The target is a YlbF family regulator from Eubacteriales.

Target sequence: MNEQIKSLTEQLKAVLAESTEVKEYLAARDAYMTDSELITLVNEYNVQSQVYDTESAKPEPDQLLLTSIRARVEEVYNKITENAHAKAFAEKESAVAAIYNEIYDTLQSIVVPEHHHDHDHSCGGDCCSCSGCH

Starting minibinder: SLLSELLKAANEMKKKATADQRIIYQQELQSFLEAAEEALSDEELSEEERDEKILEAFRRFERSYERLMRRQ

Co-folded model of the target and the binder:
């Protein structure tokens, strides 16, 4: 990597690291990762989902067991998504992702011309995923 | 490197997930990263043994991701 480019990249990283968005993201991530309720719920979600897959792959699956597991998995999923630390983390992650995407789009425009500024209303440059953007 | 390629794949998987799904995705991703770090820092492992452990951890992450996407 060119030394000038490397230096500017390190400066950009330093500015981002001091931004409100990144600081709040890291704080929210720490709260999310250390929430013992979330750790327990995500582990149960994974274990129950795995038991579901194992049972459903049998020649004659127990349908009552599958129904029971699915209900429990849905209940656990809802508890995870309703958790305050999980919600805060999702919001802060989305904010950082938006910054990253803006930087990426700026750099991408060097090699990919942006000739269609006639944006439709569903993807006005605030798109979390660029898989549908052109 | 193997880890770099797997992280690129994980990033593409993240793009397909909804905001709610990313909550669980992120926990699973951190579990993979912890397992990969353990493998890379274990001086008793050969490079092949490290790669095998990293791939095994990624397959667990990948299976969890697939289950997550199917339930939606």
């Amino acid at each position: 990597m060119n030394e000038q480019i490397k230096s500017l990249t390190e400066q950009l990283k330093a500015v981002l690291a001091e931004s409100t968005e990144v600081k709040e993201y890291l704080a929210a991530r720490d709260a999310y990762m250390t929430d013992s309720e979330l750790i327990t719920l995500v582990n149960e979600y994974n274990v129950q989902s795995q038991v579901y897959d194992t049972e459903s792959a049998k020649p004659e699956p127990d349908q009552l067991l599958l129904t029971s597991i699915r209900a429990r998995v849905e209940e656990v999923y809802n508890k995870i998504t309703e958790n305050a630390h999980a919600k805060a983390f999702a919001e802060k992650e989305s904010a950082v992702a938006a910054i990253y995407n803006e930087i990426y789009d700026t750099l991408q425009s060097i090699v990919v011309p942006e000739h269609h500024h006639d944006h439709d209303h569903s993807c006005g440059g605030d798109c979390c995923s660029c898989s549908g953007c052109h | 490197s193997l880890l770099s390629e797997l992280l690129k794949a994980a990033n593409e998987m993240k793009k397909k997930a909804t905001a709610d799904q990313r909550i669980i995705y992120q926990q699973e991703l951190q579990s993979f990263l912890e397992a990969a770090e353990e493998a890379l820092s274990d001086e008793e492992l050969s490079e092949e043994e490290r790669d095998e452990k990293i791939l095994e951890a990624f397959r667990r992450f990948e299976r969890s991701y697939e289950r997550l996407m199917r339930r939606q």

All structures and outcomes here are computed predictions, so experiments could show something different.

How does p.Gln26Ser + p.Gln30His + p.Arg67Met + p.Arg70Gln compare with the starting binder, our first reference? In binder helix 2, Gln26 touches target Tyr32 and Phe89, and Gln30 touches target Met33. Both arginines, in helix 3, form salt bridges with target Asp53.

Prediction: The mutant is inferior by the score and has no reliable placement. Lost charge pairing may contribute, but the edits cannot be separated.

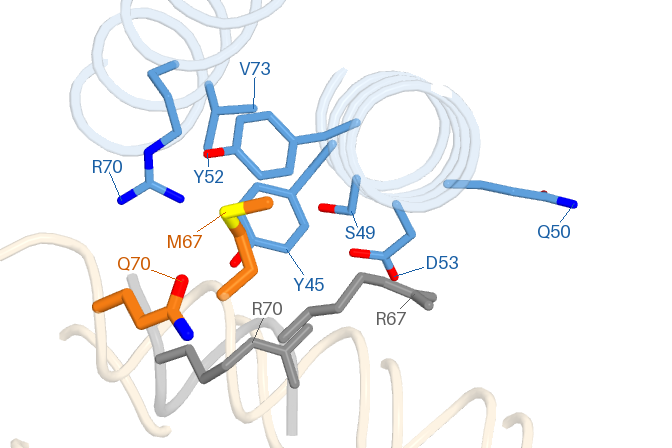
Edits p.Arg67Met + p.Arg70Gln near target Asp53, with old side chains gray, new ones orange and target residues blue. Dashes in these pictures mark polar contacts in a single prediction; only those that persist from model to model count as bonds in the text.

Binder Leu68, in helix 3, rests against target Tyr45. What does p.Leu68Phe do?

Prediction: By the score, it is inferior. The binding geometry becomes uncertain, suggesting that a rigid ring fits here less well than leucine.

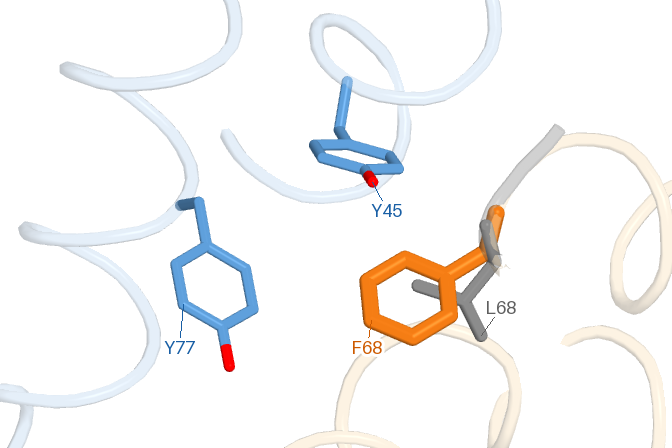
Edit p.Leu68Phe beside target Tyr45 and Tyr77.

Binder Arg71, at the end of helix 3, only grazes target Tyr45 and Glu74. How does p.Arg71Phe fare?

Prediction: This mutant is superior by the score and becomes the reference. Phe71 nestles against target Ser49, Tyr52, Arg70 and Val73. Burying its ring probably outweighs the loss of hydrogen bonds from binder Gln27 and Glu28 to target Tyr32 and Asn46.

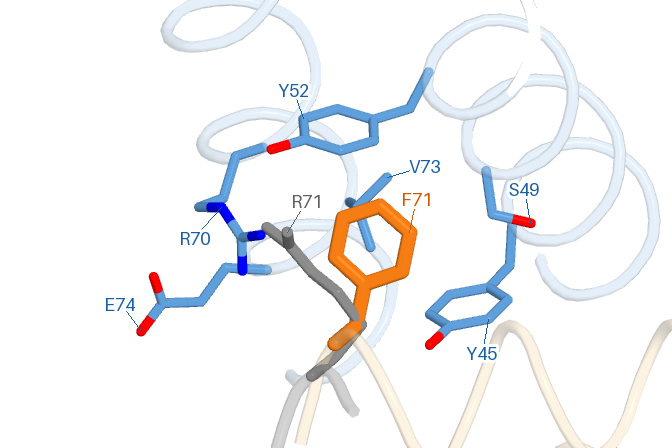
Edit p.Arg71Phe among target Ser49, Tyr52, Arg70 and Val73.

In helix 1, binder Lys14 forms a salt bridge with target Glu93. What follows from p.Lys14Ile?

Prediction: The result is inferior by the score. Ile14 makes no lasting contact, presumably because a shorter, uncharged side chain cannot pair with glutamate.

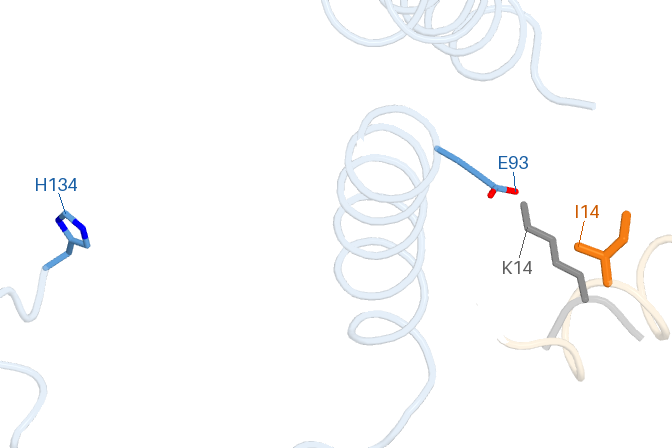
Edit p.Lys14Ile near target Glu93.

What about p.Asn11Thr + p.Arg22Ala + p.Ile24Leu + p.Gln72Met? Binder Asn11, in helix 1, has no stable partner. In helix 2, Arg22 pairs with target Glu93, and Ile24 meets target Tyr45, Tyr77 and Ile80. The terminal Gln72 touches target Tyr77.

Prediction: This combination is far inferior by the score, with no dependable pose. A lost salt bridge or altered branching at position 24 could contribute.

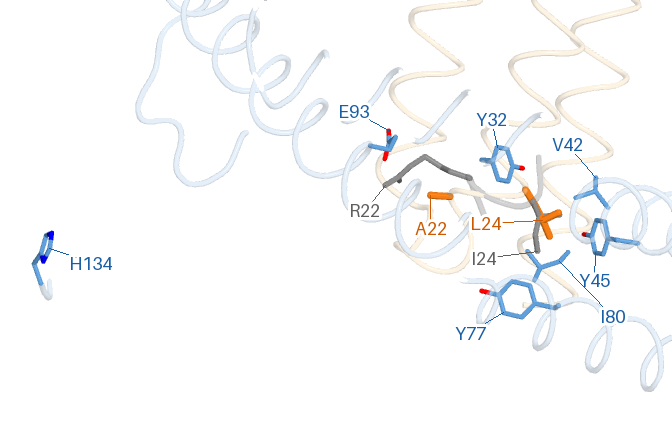
Edits p.Arg22Ala + p.Ile24Leu near target Tyr45, Tyr77, Ile80 and Glu93.

Binder Gln72, in the terminal loop, leans on target Tyr77. How does p.Gln72His compare?

Prediction: It is superior by the score and is carried forward. His72 touches target Tyr45, Glu74 and Tyr77 and hydrogen bonds to Tyr45, while binder Arg67 gains a hydrogen bond to target Ser49. A polar ring seems suited to this tyrosine-rich patch.

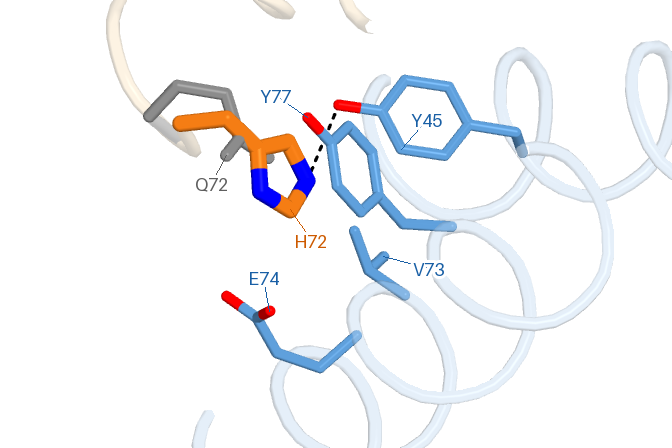
Edit p.Gln72His among target Tyr45, Glu74 and Tyr77.

Binder Gln21, in helix 2, just brushes target Tyr77. What happens with p.Gln21Val?

Prediction: The mutant is inferior by the score. Val21 is equally peripheral, but contacts shift elsewhere: binder Ile23 replaces Gln27 in packing against target Tyr32, and hydrogen bonds to target Asn46 and Arg70 disappear. Valine's low helix propensity may unsettle the fit.

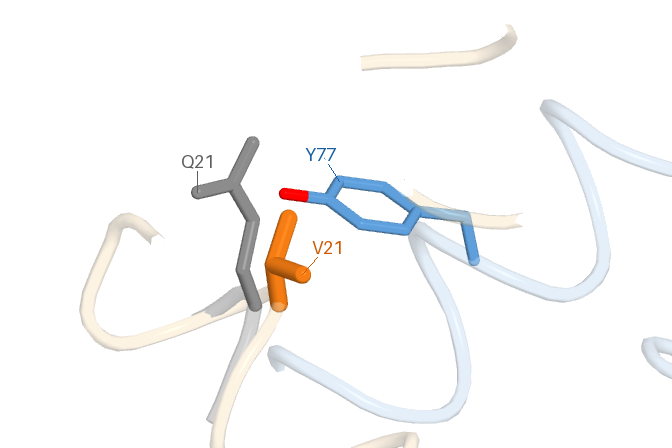
Edit p.Gln21Val beside target Tyr77.

Binder Arg67, in helix 3, hydrogen bonds to target Ser49 and lies along Gln50 and Asp53. What is the effect of p.Arg67Thr?

Prediction: By the score, threonine is far inferior. No trustworthy pose emerges, and this polar, acidic patch probably needs arginine's reach and charged tip.

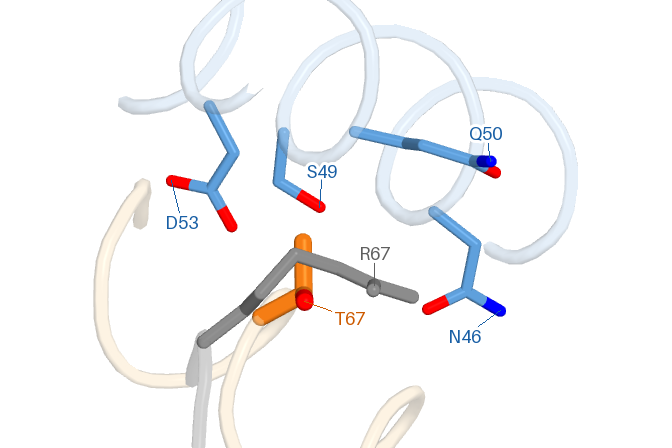
Edit p.Arg67Thr, overlaid on the reference pose, near target Ser49, Gln50 and Asp53.

How does p.Lys15Arg + p.Ile24Val fare? Binder Lys15, in helix 1, has no regular contact, while Ile24, in helix 2, sits against target Tyr45, Tyr77 and Ile80.

Prediction: The pair is superior by the score, and both edits enter the reference. Arg15 reaches target Ser129, and Val24 keeps the same neighbours with less bulk. Either could explain the gain.

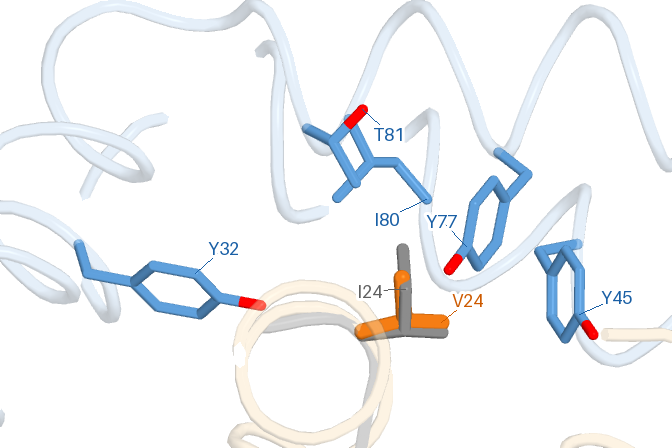
Edit p.Ile24Val among target Tyr45, Tyr77 and Ile80.

What does p.Arg15Phe + p.Val24Leu + p.Gln26Ile + p.Leu68Phe do? Across the binder's helices, Arg15 touches target Ser129, Val24 and Leu68 share target Tyr45 and Tyr77, and Gln26 meets target Tyr32 and Phe89.

Prediction: It is far inferior by the score. Phe15 has no stable partner, Leu24 loses target Ile80, and Phe68 loses target Tyr77, while Ile26 keeps its neighbours. Added bulk may distort the packing, despite some new contacts elsewhere.

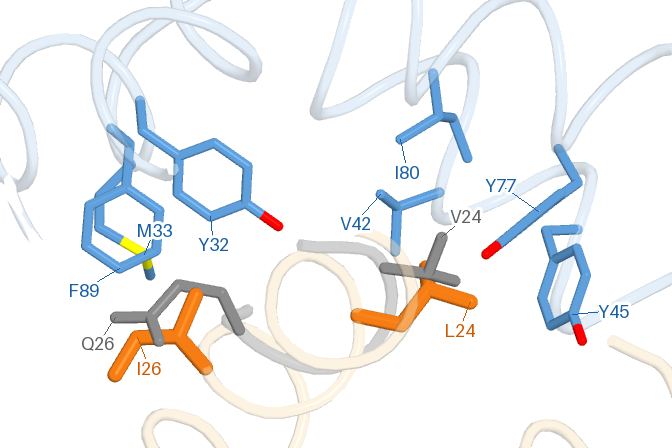
Edits p.Val24Leu + p.Gln26Ile near target Tyr32, Tyr45, Tyr77 and Phe89.

The binder's terminal His72 engages target Tyr45, Glu74 and Tyr77. How does p.His72Asp compare?

Prediction: Aspartate is inferior by the score. It holds none of those contacts, likely because it lacks a ring and is repelled by target Glu74.

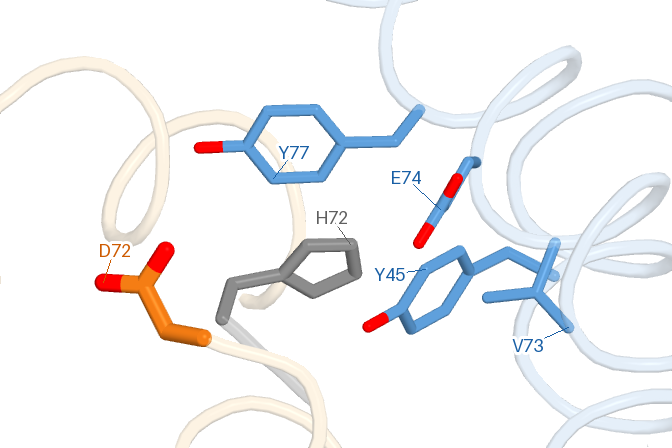
Edit p.His72Asp near target Tyr45, Glu74 and Tyr77.

What follows from p.Val24Thr + p.Gln27Ile + p.Arg70Leu + p.Phe71Tyr? In binder helix 2, Val24 lies by target Tyr77, and Gln27 touches target Tyr32, Met33, Ile39 and Val42. In helix 3, Arg70 pairs with target Asp53, and Phe71 covers target Tyr52 and Val73.

Prediction: The mutant is far inferior by the score and cannot be placed reliably. Hydroxyls at packed positions and a lost salt bridge are plausible causes, neither tested alone.

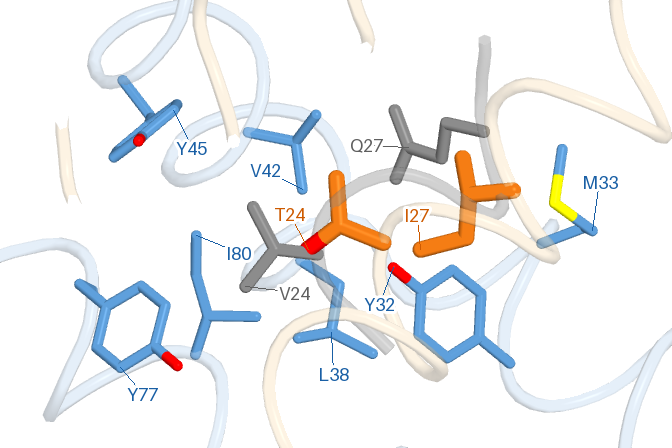
Edits p.Val24Thr + p.Gln27Ile, overlaid on the reference pose, near target Tyr32, Val42 and Tyr77.

And p.Arg15Lys + p.Ile23Leu + p.Glu28Arg + p.Arg70Trp? Binder Arg15 and Arg70 contact target Ser129 and Asp53, respectively. In helix 2, Ile23 meets target Tyr32, Ala86 and Ala90, and Glu28 hydrogen bonds to target Asn46.

Prediction: By the score, this set is far inferior. Its pose is unresolved, so contacts cannot show whether shape or charge is responsible.

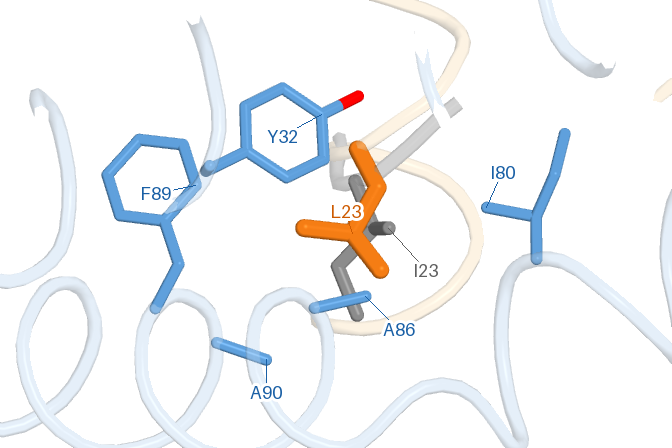
Edit p.Ile23Leu near target Tyr32, Ala86 and Ala90.

How does p.Glu12Lys + p.Gln27Met + p.Ser31Asn + p.Ser64Gln fare? Binder Glu12 (helix 1) and Ser31 (helix 2) lack stable partners. Gln27 touches target Tyr32, Met33, Ile39 and Val42, and Ser64 (helix 3) hydrogen bonds to target Asn46.

Prediction: Superior by the score, this mutant becomes the reference. Met27 adds target Leu38 and a backbone hydrogen bond with target Tyr32. Gln64 both bonds to and packs against target Asn46, Asn31 skims target Met33, and Lys12 stays free. Methionine plausibly suits its greasy pocket, though no single edit can take the credit.

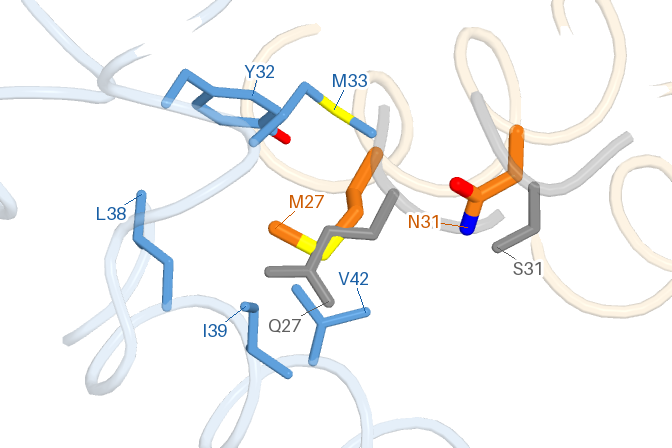
Edits p.Gln27Met + p.Ser31Asn near target Tyr32, Met33, Leu38 and Val42.

Binder Lys8, in helix 1, makes no lasting contact, and Val24 now touches target Tyr77 and Ile80. What does p.Lys8Arg + p.Val24Ile do?

Prediction: The pair is far inferior by the score. Arg8 remains unengaged. Ile24 adds target Tyr45, but binder Ile23 loses target Ala90 and binder Gln64 loses its hydrogen bond, perhaps through crowding.

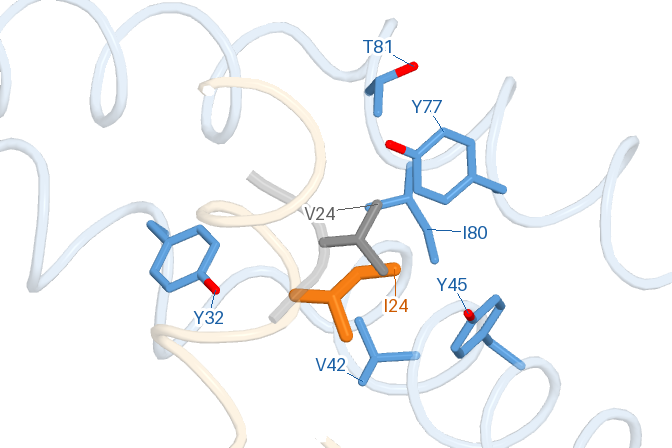
Edit p.Val24Ile among target Val42, Tyr45, Tyr77 and Ile80.

What about p.Gln30Glu + p.Leu68Asp? Binder Gln30, in helix 2, touches target Arg29, Met33 and Phe89, while Leu68, in helix 3, rests on target Tyr45 and Tyr77.

Prediction: It proves far inferior by the score. Glu30 gains a salt bridge with target Arg29, and Asp68 hydrogen bonds to target Tyr45 but loses Tyr77. Burying a charge in leucine's place may cost more than these bonds repay.

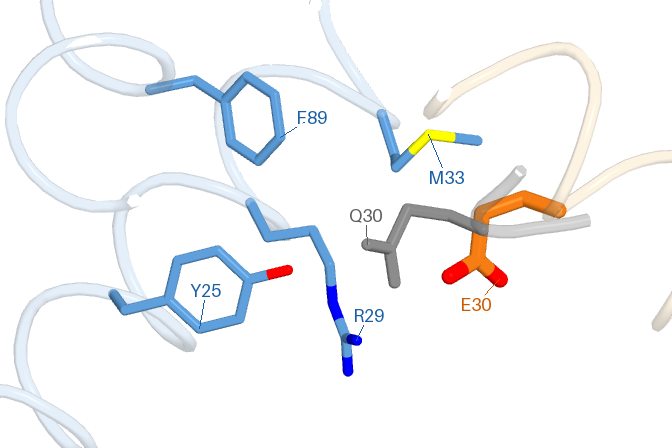
Edit p.Gln30Glu near target Arg29, Met33 and Phe89.

With binder Val24 against target Tyr77 and Ile80, what does p.Val24Ile do alone?

Prediction: It is far inferior by the score. Ile24 again reaches target Tyr45, while binder Gln64 and His72 lose hydrogen bonds to target Asn46 and Glu74. In this reference, one extra carbon apparently suffices to shift the interface.

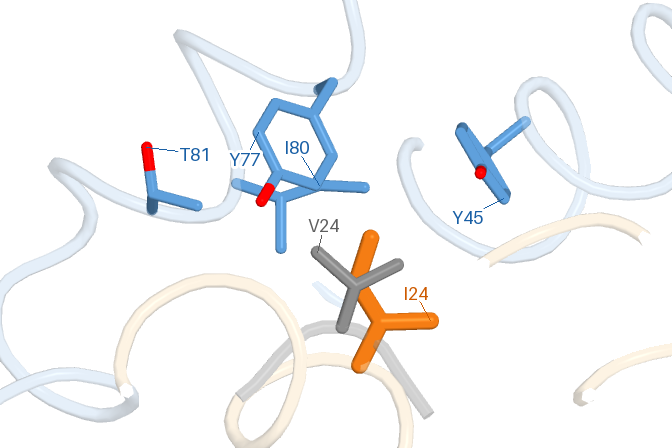
Edit p.Val24Ile beside target Tyr45, Tyr77, Ile80 and Thr81.

Binder Gln26, in helix 2, lies against target Tyr32 and Phe89. How does p.Gln26Gly compare?

Prediction: The two are about level by the score, and the reference stays. Gly26 only grazes target Tyr32, suggesting that glutamine's contacts add little.

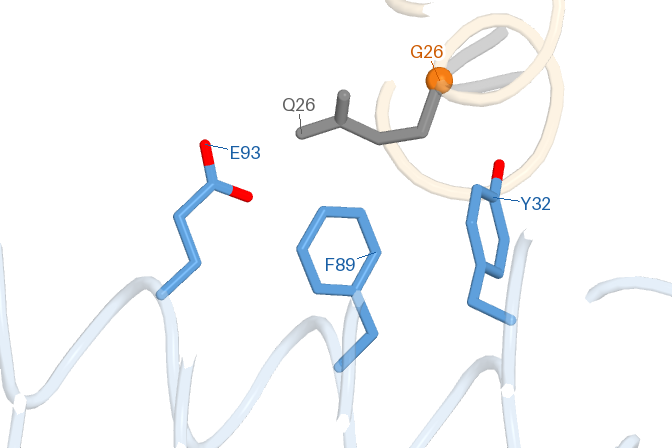
Edit p.Gln26Gly near target Tyr32 and Phe89.

The best design, far superior to the start by the score and with a confidently predicted interface, carries p.Glu12Lys + p.Lys15Arg + p.Ile24Val + p.Gln27Met + p.Ser31Asn + p.Ser64Gln + p.Arg71Phe + p.Gln72His.

Final sequence: SLLSELLKAANKMKRKATADQRIVYQMELQNFLEAAEEALSDEELSEEERDEKILEAFRRFERQYERLMRFH

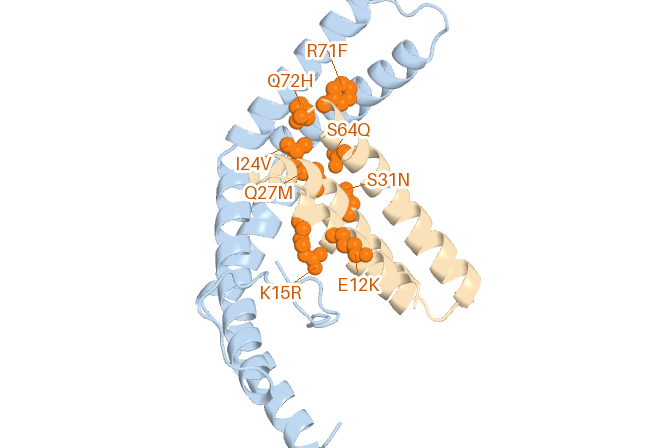
The final complex, with the target pale blue, the binder pale orange and changed side chains as orange spheres.

The predictions favor a closely fitted nonpolar core on binder helices 2 and 3: a small valine at 24 against target Tyr77 and Ile80, leucine at 68 against target Tyr45, and phenylalanine at 71 against target Tyr52 and Val73. Binder Ile23 and Met27 extend this core, though they were tested only in combinations.

Around it, they favor histidine at binder position 72, lysine at 14 for target Glu93, and arginine at 67, and probably 70, for target Asp53. Binder Glu28 and Gln64 supply modelled hydrogen bonds to target Asn46, while position 26 tolerates losing its side chain. They disfavor extra bulk at 24 or 68, valine at 21, and aspartate at 72 or, less certainly, 68.